# Shaping a Minibinder to the Helical Face of TraA

A lone tyrosine marked one end of a long, largely hydrophobic helical surface on TraA, a protein from Actinomycetes. A 65-residue minibinder was varied against this target, with each variant built on the best design so far, the current lead. All structures and binding outcomes here came from computation rather than experiment.

Target sequence: MSLILGEPTFTKTSEIRDYCENGRKLIRPLANEFRIASEELKAALKEIPGQSPWLLGADSKVRAMIVAKHLEHAAEGVEATCAGLIRTWLSFDKHFLQDMKKSKRAFDIKG

Starting binder: MKERLRRLYRRLLSIFVKFAEIAESVADDDDDDDDDDSDEFFKNLLNIISNLFKVLSVIKKILNS

## The second helix and its counterpart

The first variant made Ser38Phe + Phe41Val + Asn51His in the binder's second helix. The original residues had no assignable contacts, because the starting design could not be placed reliably on TraA. The model suggested that the set enhanced recognition, and it became the lead. Phe38 packed against target Tyr19 and Thr88, and Val41 against target Gly84 and Leu85. His51 hydrogen-bonded to target His70 and lay against His73 and Ala74. These widely spaced contacts may have settled the helix, although no single substitution could be credited.

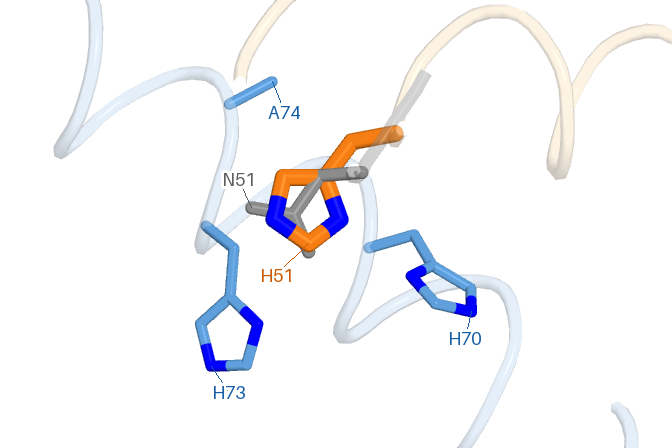
Asn51His is shown beside target His70, His73 and Ala74, with the old side chain gray, the new one orange and target residues blue. The close-ups each come from a single predicted structure, whose polar contacts are dashed; the text goes by what most predictions agree on, which may be fewer bonds.

In Leu8Pro + Glu40Met + Leu52His, the outgoing leucines had touched target Leu41 and Phe34, respectively, and the glutamate had formed a salt bridge with target Arg87. Predicted binding fell below the lead's. No dependable placement remained. A proline in the first helix, a lost charge pair and a polar replacement for leucine were all plausible causes.

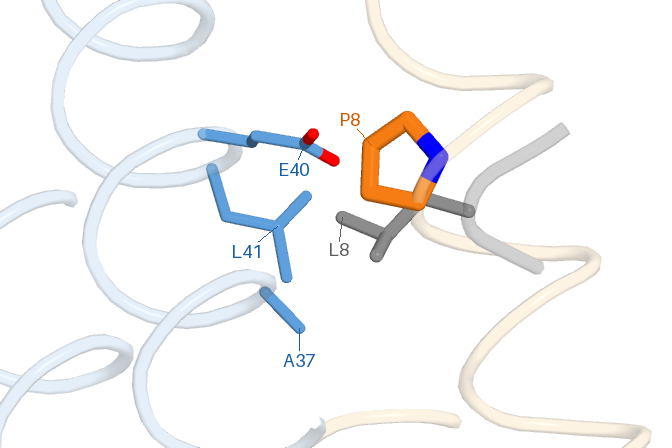
Leu8Pro is shown with target Ala37, Glu40 and Leu41.

## Around the target's Tyr19

Asp29Leu replaced a first-helix residue that had no consistent target contact. The variant was classed as strongly affinity-enhancing in the calculations and became the lead. Leu29 packed against target Tyr19, and binder Phe38 gained contact with target Cys20. Leucine probably covered the aromatic ring more readily than aspartate, which is costly to remove from water.

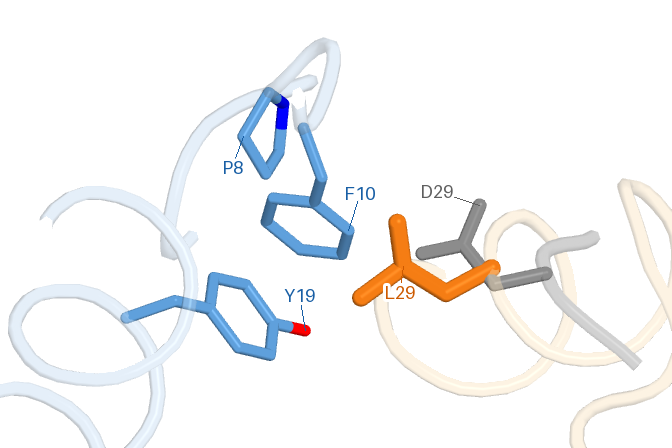
Asp29Leu is shown with target Pro8, Phe10 and Tyr19.

Ile22Phe altered a residue that only grazed target Leu5 and Ile27. In predicted standing it surpassed the current lead and replaced it. Phe22 reached target Tyr19, Gly23, Ile27 and Leu85. Because glycine has no side chain, the ring likely filled space above Gly23 that isoleucine had left open.

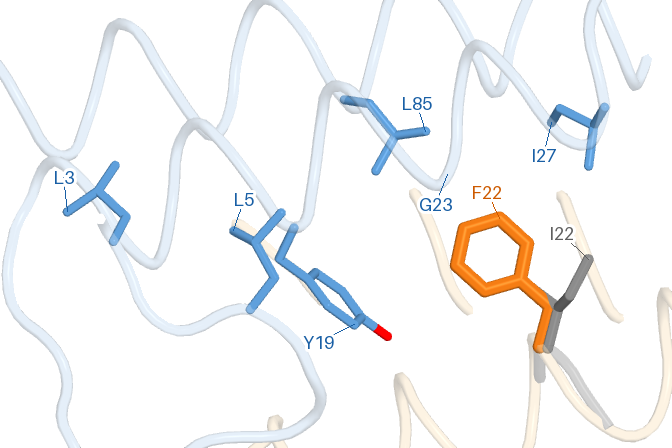
Ile22Phe is shown with target Tyr19, Gly23, Ile27 and Leu85.

## Along both helices

Ile62Val shortened a side chain near the binder's C-terminus that rested on target Ile48 and Arg63. Relative to the lead, it gave an equivalent predicted binder and was not retained. Valine kept both contacts and added target Leu45, suggesting that either branched side chain suited the position.

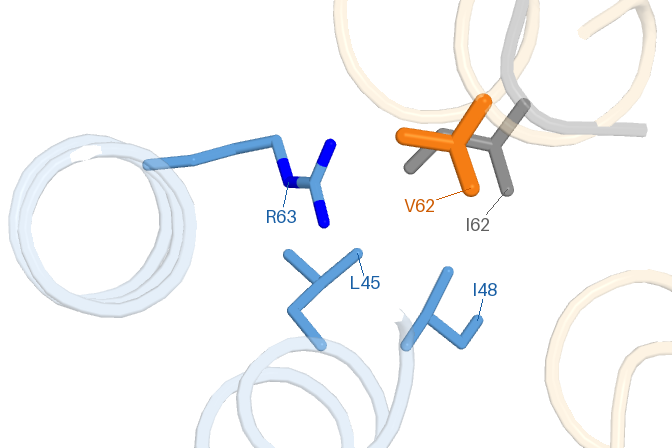
Ile62Val is shown with target Leu45, Ile48 and Arg63.

Phe22Ile + Leu29Lys + Leu52Lys changed two residues that covered target Tyr19 and one that touched target Phe34. This variant was expected to bind far worse. It had no reliable docked arrangement. Isoleucine at 22 had been compatible with docking earlier, so suspicion fell on the lysines, which brought charge to hydrophobic contacts.

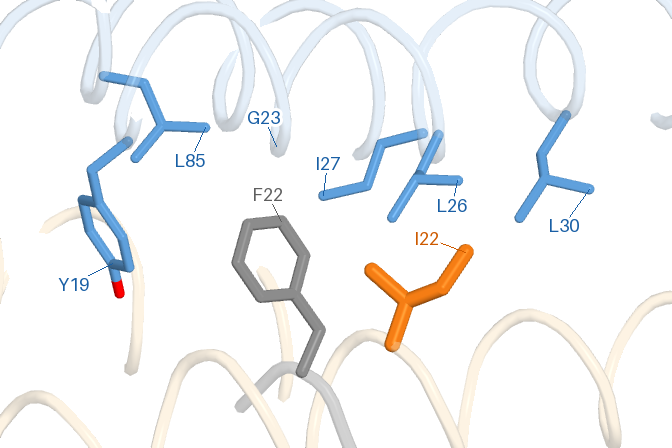
Phe22Ile is shown with target Tyr19, Gly23, Ile27 and Leu85.

Asp39Arg reversed the charge of a second-helix residue with no lasting target contact. The model indicated little effect on recognition, and the lead stood. Arginine found no partner either, and binder Asp37 lost its contact with target Phe92. Position 39 probably faced solvent.

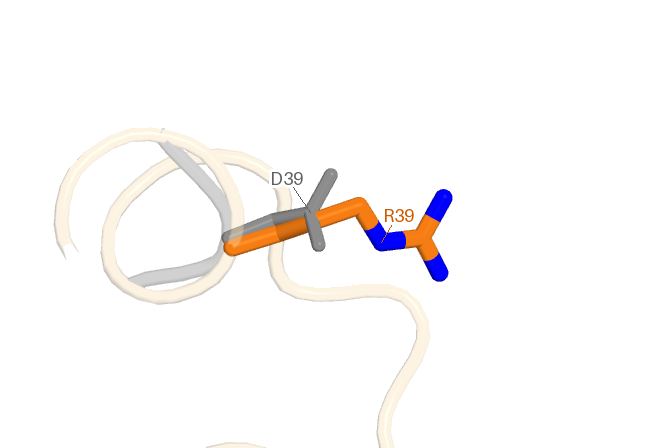
Asp39Arg is shown with no target residue near enough to be drawn.

Next came Phe19Ser + Glu40Phe + Leu45Phe. Binder Phe19 had packed among target Ile27, Leu30, Phe34 and Val78, while Glu40 paired with target Arg87 and Leu45 touched target Thr81. Computed binding fell far short of the lead's. Ser19 merely brushed target Leu30, and Phe40 exchanged the salt bridge for contact with target Gly84. Phe45 reached target Ile27 as well as Thr81, and binder Asn44 gained hydrogen bonds. These additions apparently could not offset the vacated hydrophobic patch and the lost charge pair.

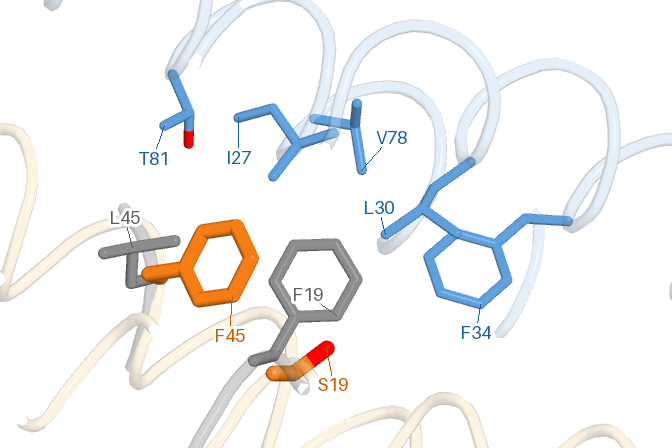
Phe19Ser and Leu45Phe are shown with target Ile27, Leu30, Phe34, Val78 and Thr81.

In Leu8Asn + Leu12Phe + His51Leu, Leu8 had touched target Glu40 and Leu41, Leu12 had touched target Phe34, and His51 had hydrogen-bonded to target His70. The set was predicted to be sharply affinity-lowering. Phe12 spread onto target Ala37, Leu41 and Leu71, and binder Arg4 gained a salt bridge to target Glu47. However, Asn8 kept only target Leu41, Leu51 packed without the hydrogen bond, and binder Val55 lost target His70. The new contacts perhaps mattered less than the chemical matches surrendered.

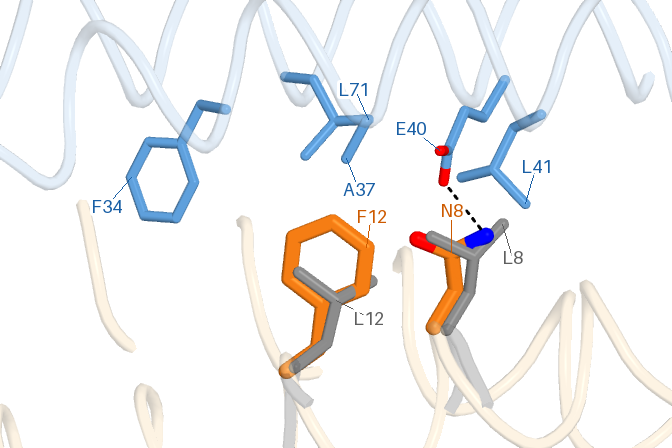
Leu12Phe and Leu8Asn are shown with target Phe34, Ala37, Glu40, Leu41 and Leu71.

Arg4Ala + Phe19Tyr + Val55Asp altered a residue skimming target Glu40 and Ala44, the ring beside target Leu30 and Phe34, and a valine against target Val67, His70 and Leu71. Its computed standing was far below the lead's. The binder could no longer be placed with confidence. Burying either a hydroxyl or a carboxylate against nonpolar side chains could have explained this.

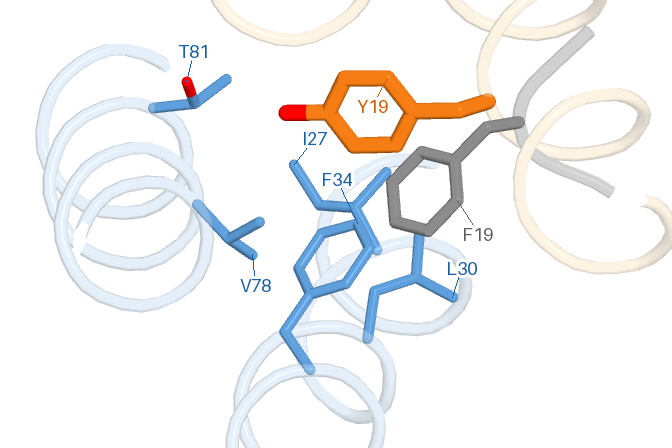
Phe19Tyr is shown with target Ile27, Leu30, Phe34, Val78 and Thr81.

## The termini and neighboring packing

Arg4Glu reversed the charge of the arginine that lightly touched target Glu40 and Ala44. It produced a comparable predicted binder and was set aside. Glu4 made no persistent contact, and binder Asp37 lost target Phe92. The arginine had apparently contributed little.

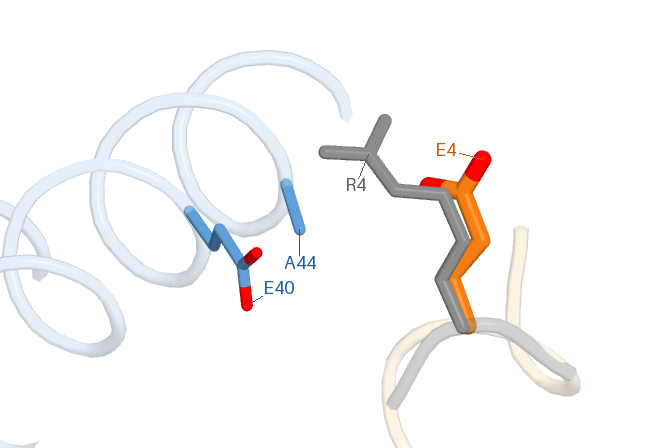
Arg4Glu is shown with target Glu40 and Ala44.

Met1Ser + Arg4Glu + Ile62Val combined two previously tested substitutions with replacement of the terminal methionine, which had packed on target Ile48. This variant was expected to bind better, and all three changes entered the lead. The Ser1 backbone hydrogen-bonded to target Glu47, and Val62 again added target Leu45, although Glu4 sat near the like charge of target Glu47. Since the other two substitutions had been neutral separately, Ser1 or the combination was probably responsible.

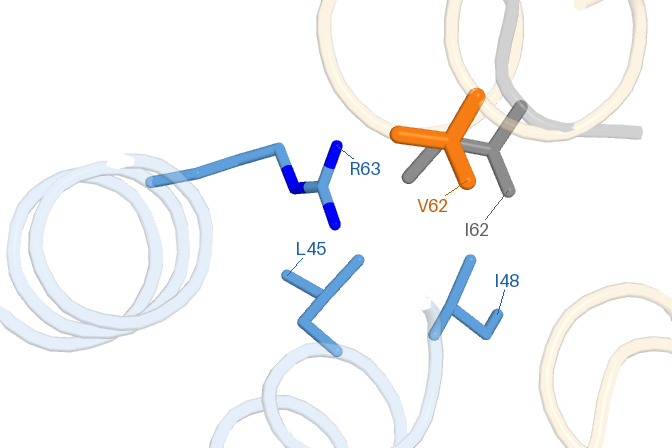
Ile62Val is shown with target Leu45, Ile48 and Arg63.

Phe22Tyr + Glu40Asp + Leu45Ala modified the ring over target Gly23, the partner of target Arg87 and the leucine on target Thr81. The model suggested that the set hindered recognition. Tyr22 retained only target Gly23, Asp40 lost the salt bridge, and Ala45 scarcely reached target Thr81. Binder Phe19 also lost target Val78. The added hydroxyl may have displaced the ring, while the shorter side chains seemed to lack reach.

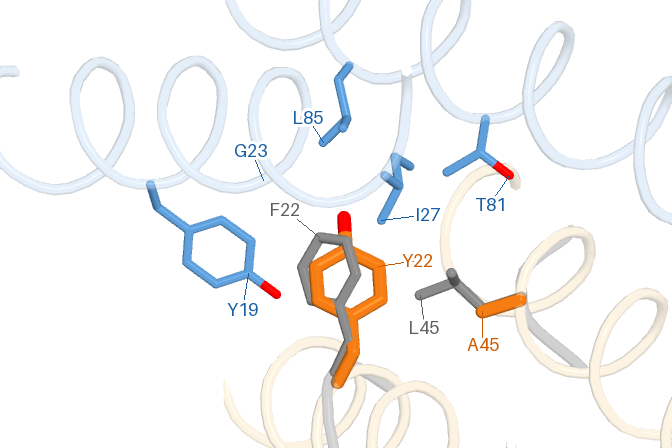
Phe22Tyr and Leu45Ala are shown with target Tyr19, Gly23, Ile27, Thr81 and Leu85.

Glu4Trp removed the negative charge near target Glu47. Predicted binding paralleled that of the lead, which was kept. Tryptophan packed against target Glu40, Leu41 and Ala44, but the Ser1 hydrogen bond disappeared and binder Leu5 and Leu8 each lost some packing. Gains and losses appeared to cancel.

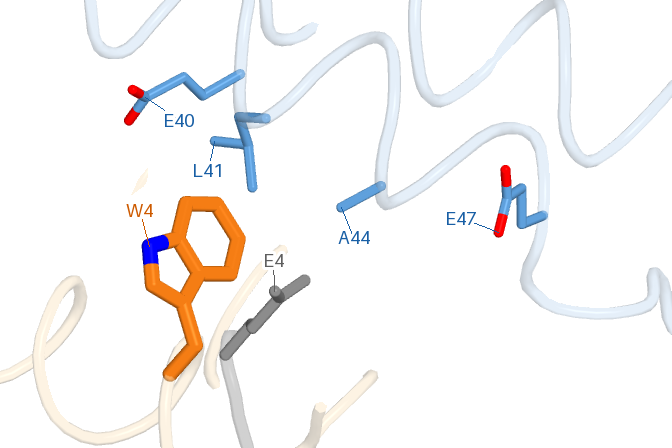
Glu4Trp is shown with target Glu40, Leu41, Ala44 and Glu47.

## The margins and the connecting loop

In Leu5Phe + Ile15Lys + Asp37Glu, Leu5 had touched target Ala44, Leu45 and Ile48, and Ile15 had touched target Leu30 and Phe34. Asp37 had hydrogen-bonded to target Thr88 and Ser91. The set was computed to be affinity-preserving and was not adopted. Phe5 added target Leu41 and Glu37 kept both hydrogen bonds, while contacts elsewhere shifted in both directions. Lys15 held isoleucine's contacts, presumably through its hydrocarbon stem.

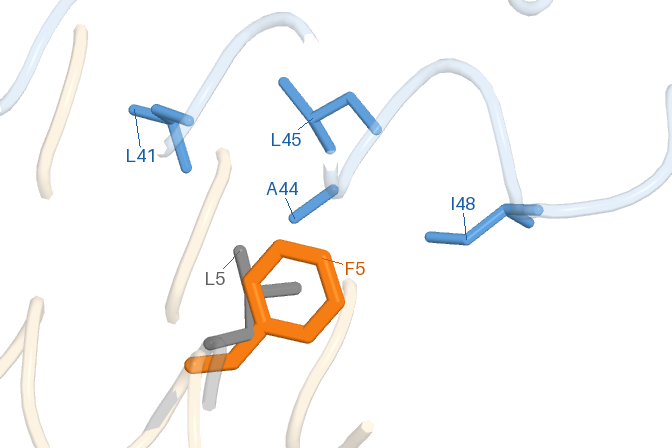
Leu5Phe is shown with target Leu41, Ala44, Leu45 and Ile48.

Asp33Glu lengthened a binder loop residue with no regular target contact. Its predicted standing matched the lead's, so aspartate stayed. Glutamate likewise made no steady contact, as would be expected of an exposed position.

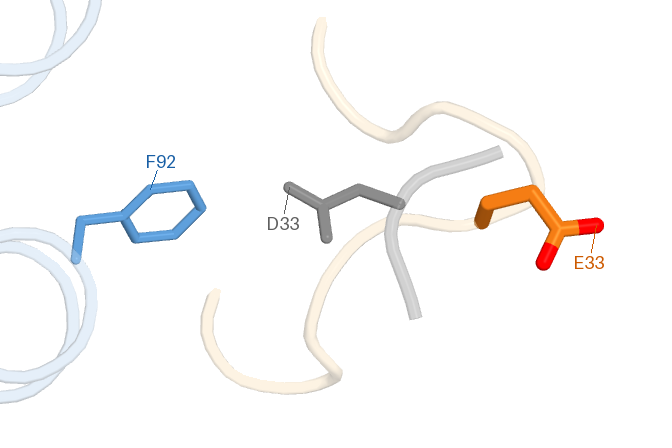
Asp33Glu is shown with target Phe92.

Leu12His + Asp33Thr + Phe38Leu changed a leucine on target Phe34, the same loop residue, and the ring against target Tyr19, Cys20 and Thr88. Relative to the lead, the modelled binder was equivalent and was not carried forward. His12 still met target Phe34, and Thr33 stayed free. Leu38 kept only target Thr88, adding a backbone hydrogen bond to it. Binder Asp37 lost its own bond to that threonine but gained a salt bridge with target Arg87, which may have compensated for the reduced packing.

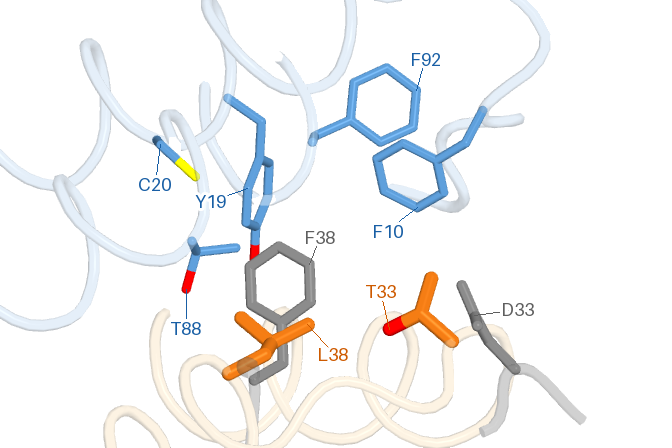
Phe38Leu and Asp33Thr are shown with target Phe10, Tyr19, Cys20, Thr88 and Phe92.

## What the TraA surface favored

The best design carried Met1Ser + Arg4Glu + Ile22Phe + Asp29Leu + Ser38Phe + Phe41Val + Asn51His + Ile62Val. It had a confidently modelled interface and was predicted to bind far better than the start.

Final binder: SKEELRRLYRRLLSIFVKFAEFAESVADLDDDDDDDDFDEVFKNLLNIISHLFKVLSVIKKVLNS

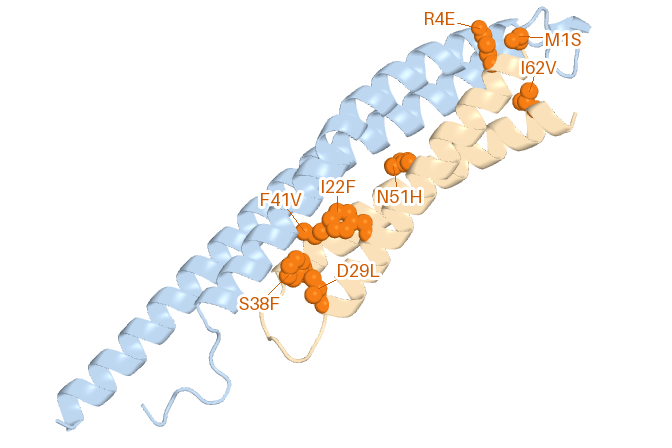
The final complex is shown with the target pale blue, the binder pale orange and side chains differing from the start as orange spheres.

The predictions most clearly favored hydrophobic cover around target Tyr19, with binder Leu29 on its ring and Phe22 spanning target Gly23, Ile27 and Leu85. Both were supported by single substitutions.

Evidence elsewhere came mainly from combined changes. It favored binder Phe19 and Leu52 near target Phe34, Leu8 on target Leu41, Leu45 on target Thr81, and compact nonpolar residues at binder positions 41 and 55. The preferred polar partners were binder Glu40, long enough to reach target Arg87, and His51, able to hydrogen-bond to target His70. Binder positions 4, 33 and 39 tolerated varied chemistry.

The predictions argued against proline within the first helix, tyrosine in place of binder Phe19 or Phe22, and polar or charged replacements at binder positions 8, 19, 29, 52 and 55. They favored keeping the hydrophobic strip and its polar partners intact over adding bulk at their expense.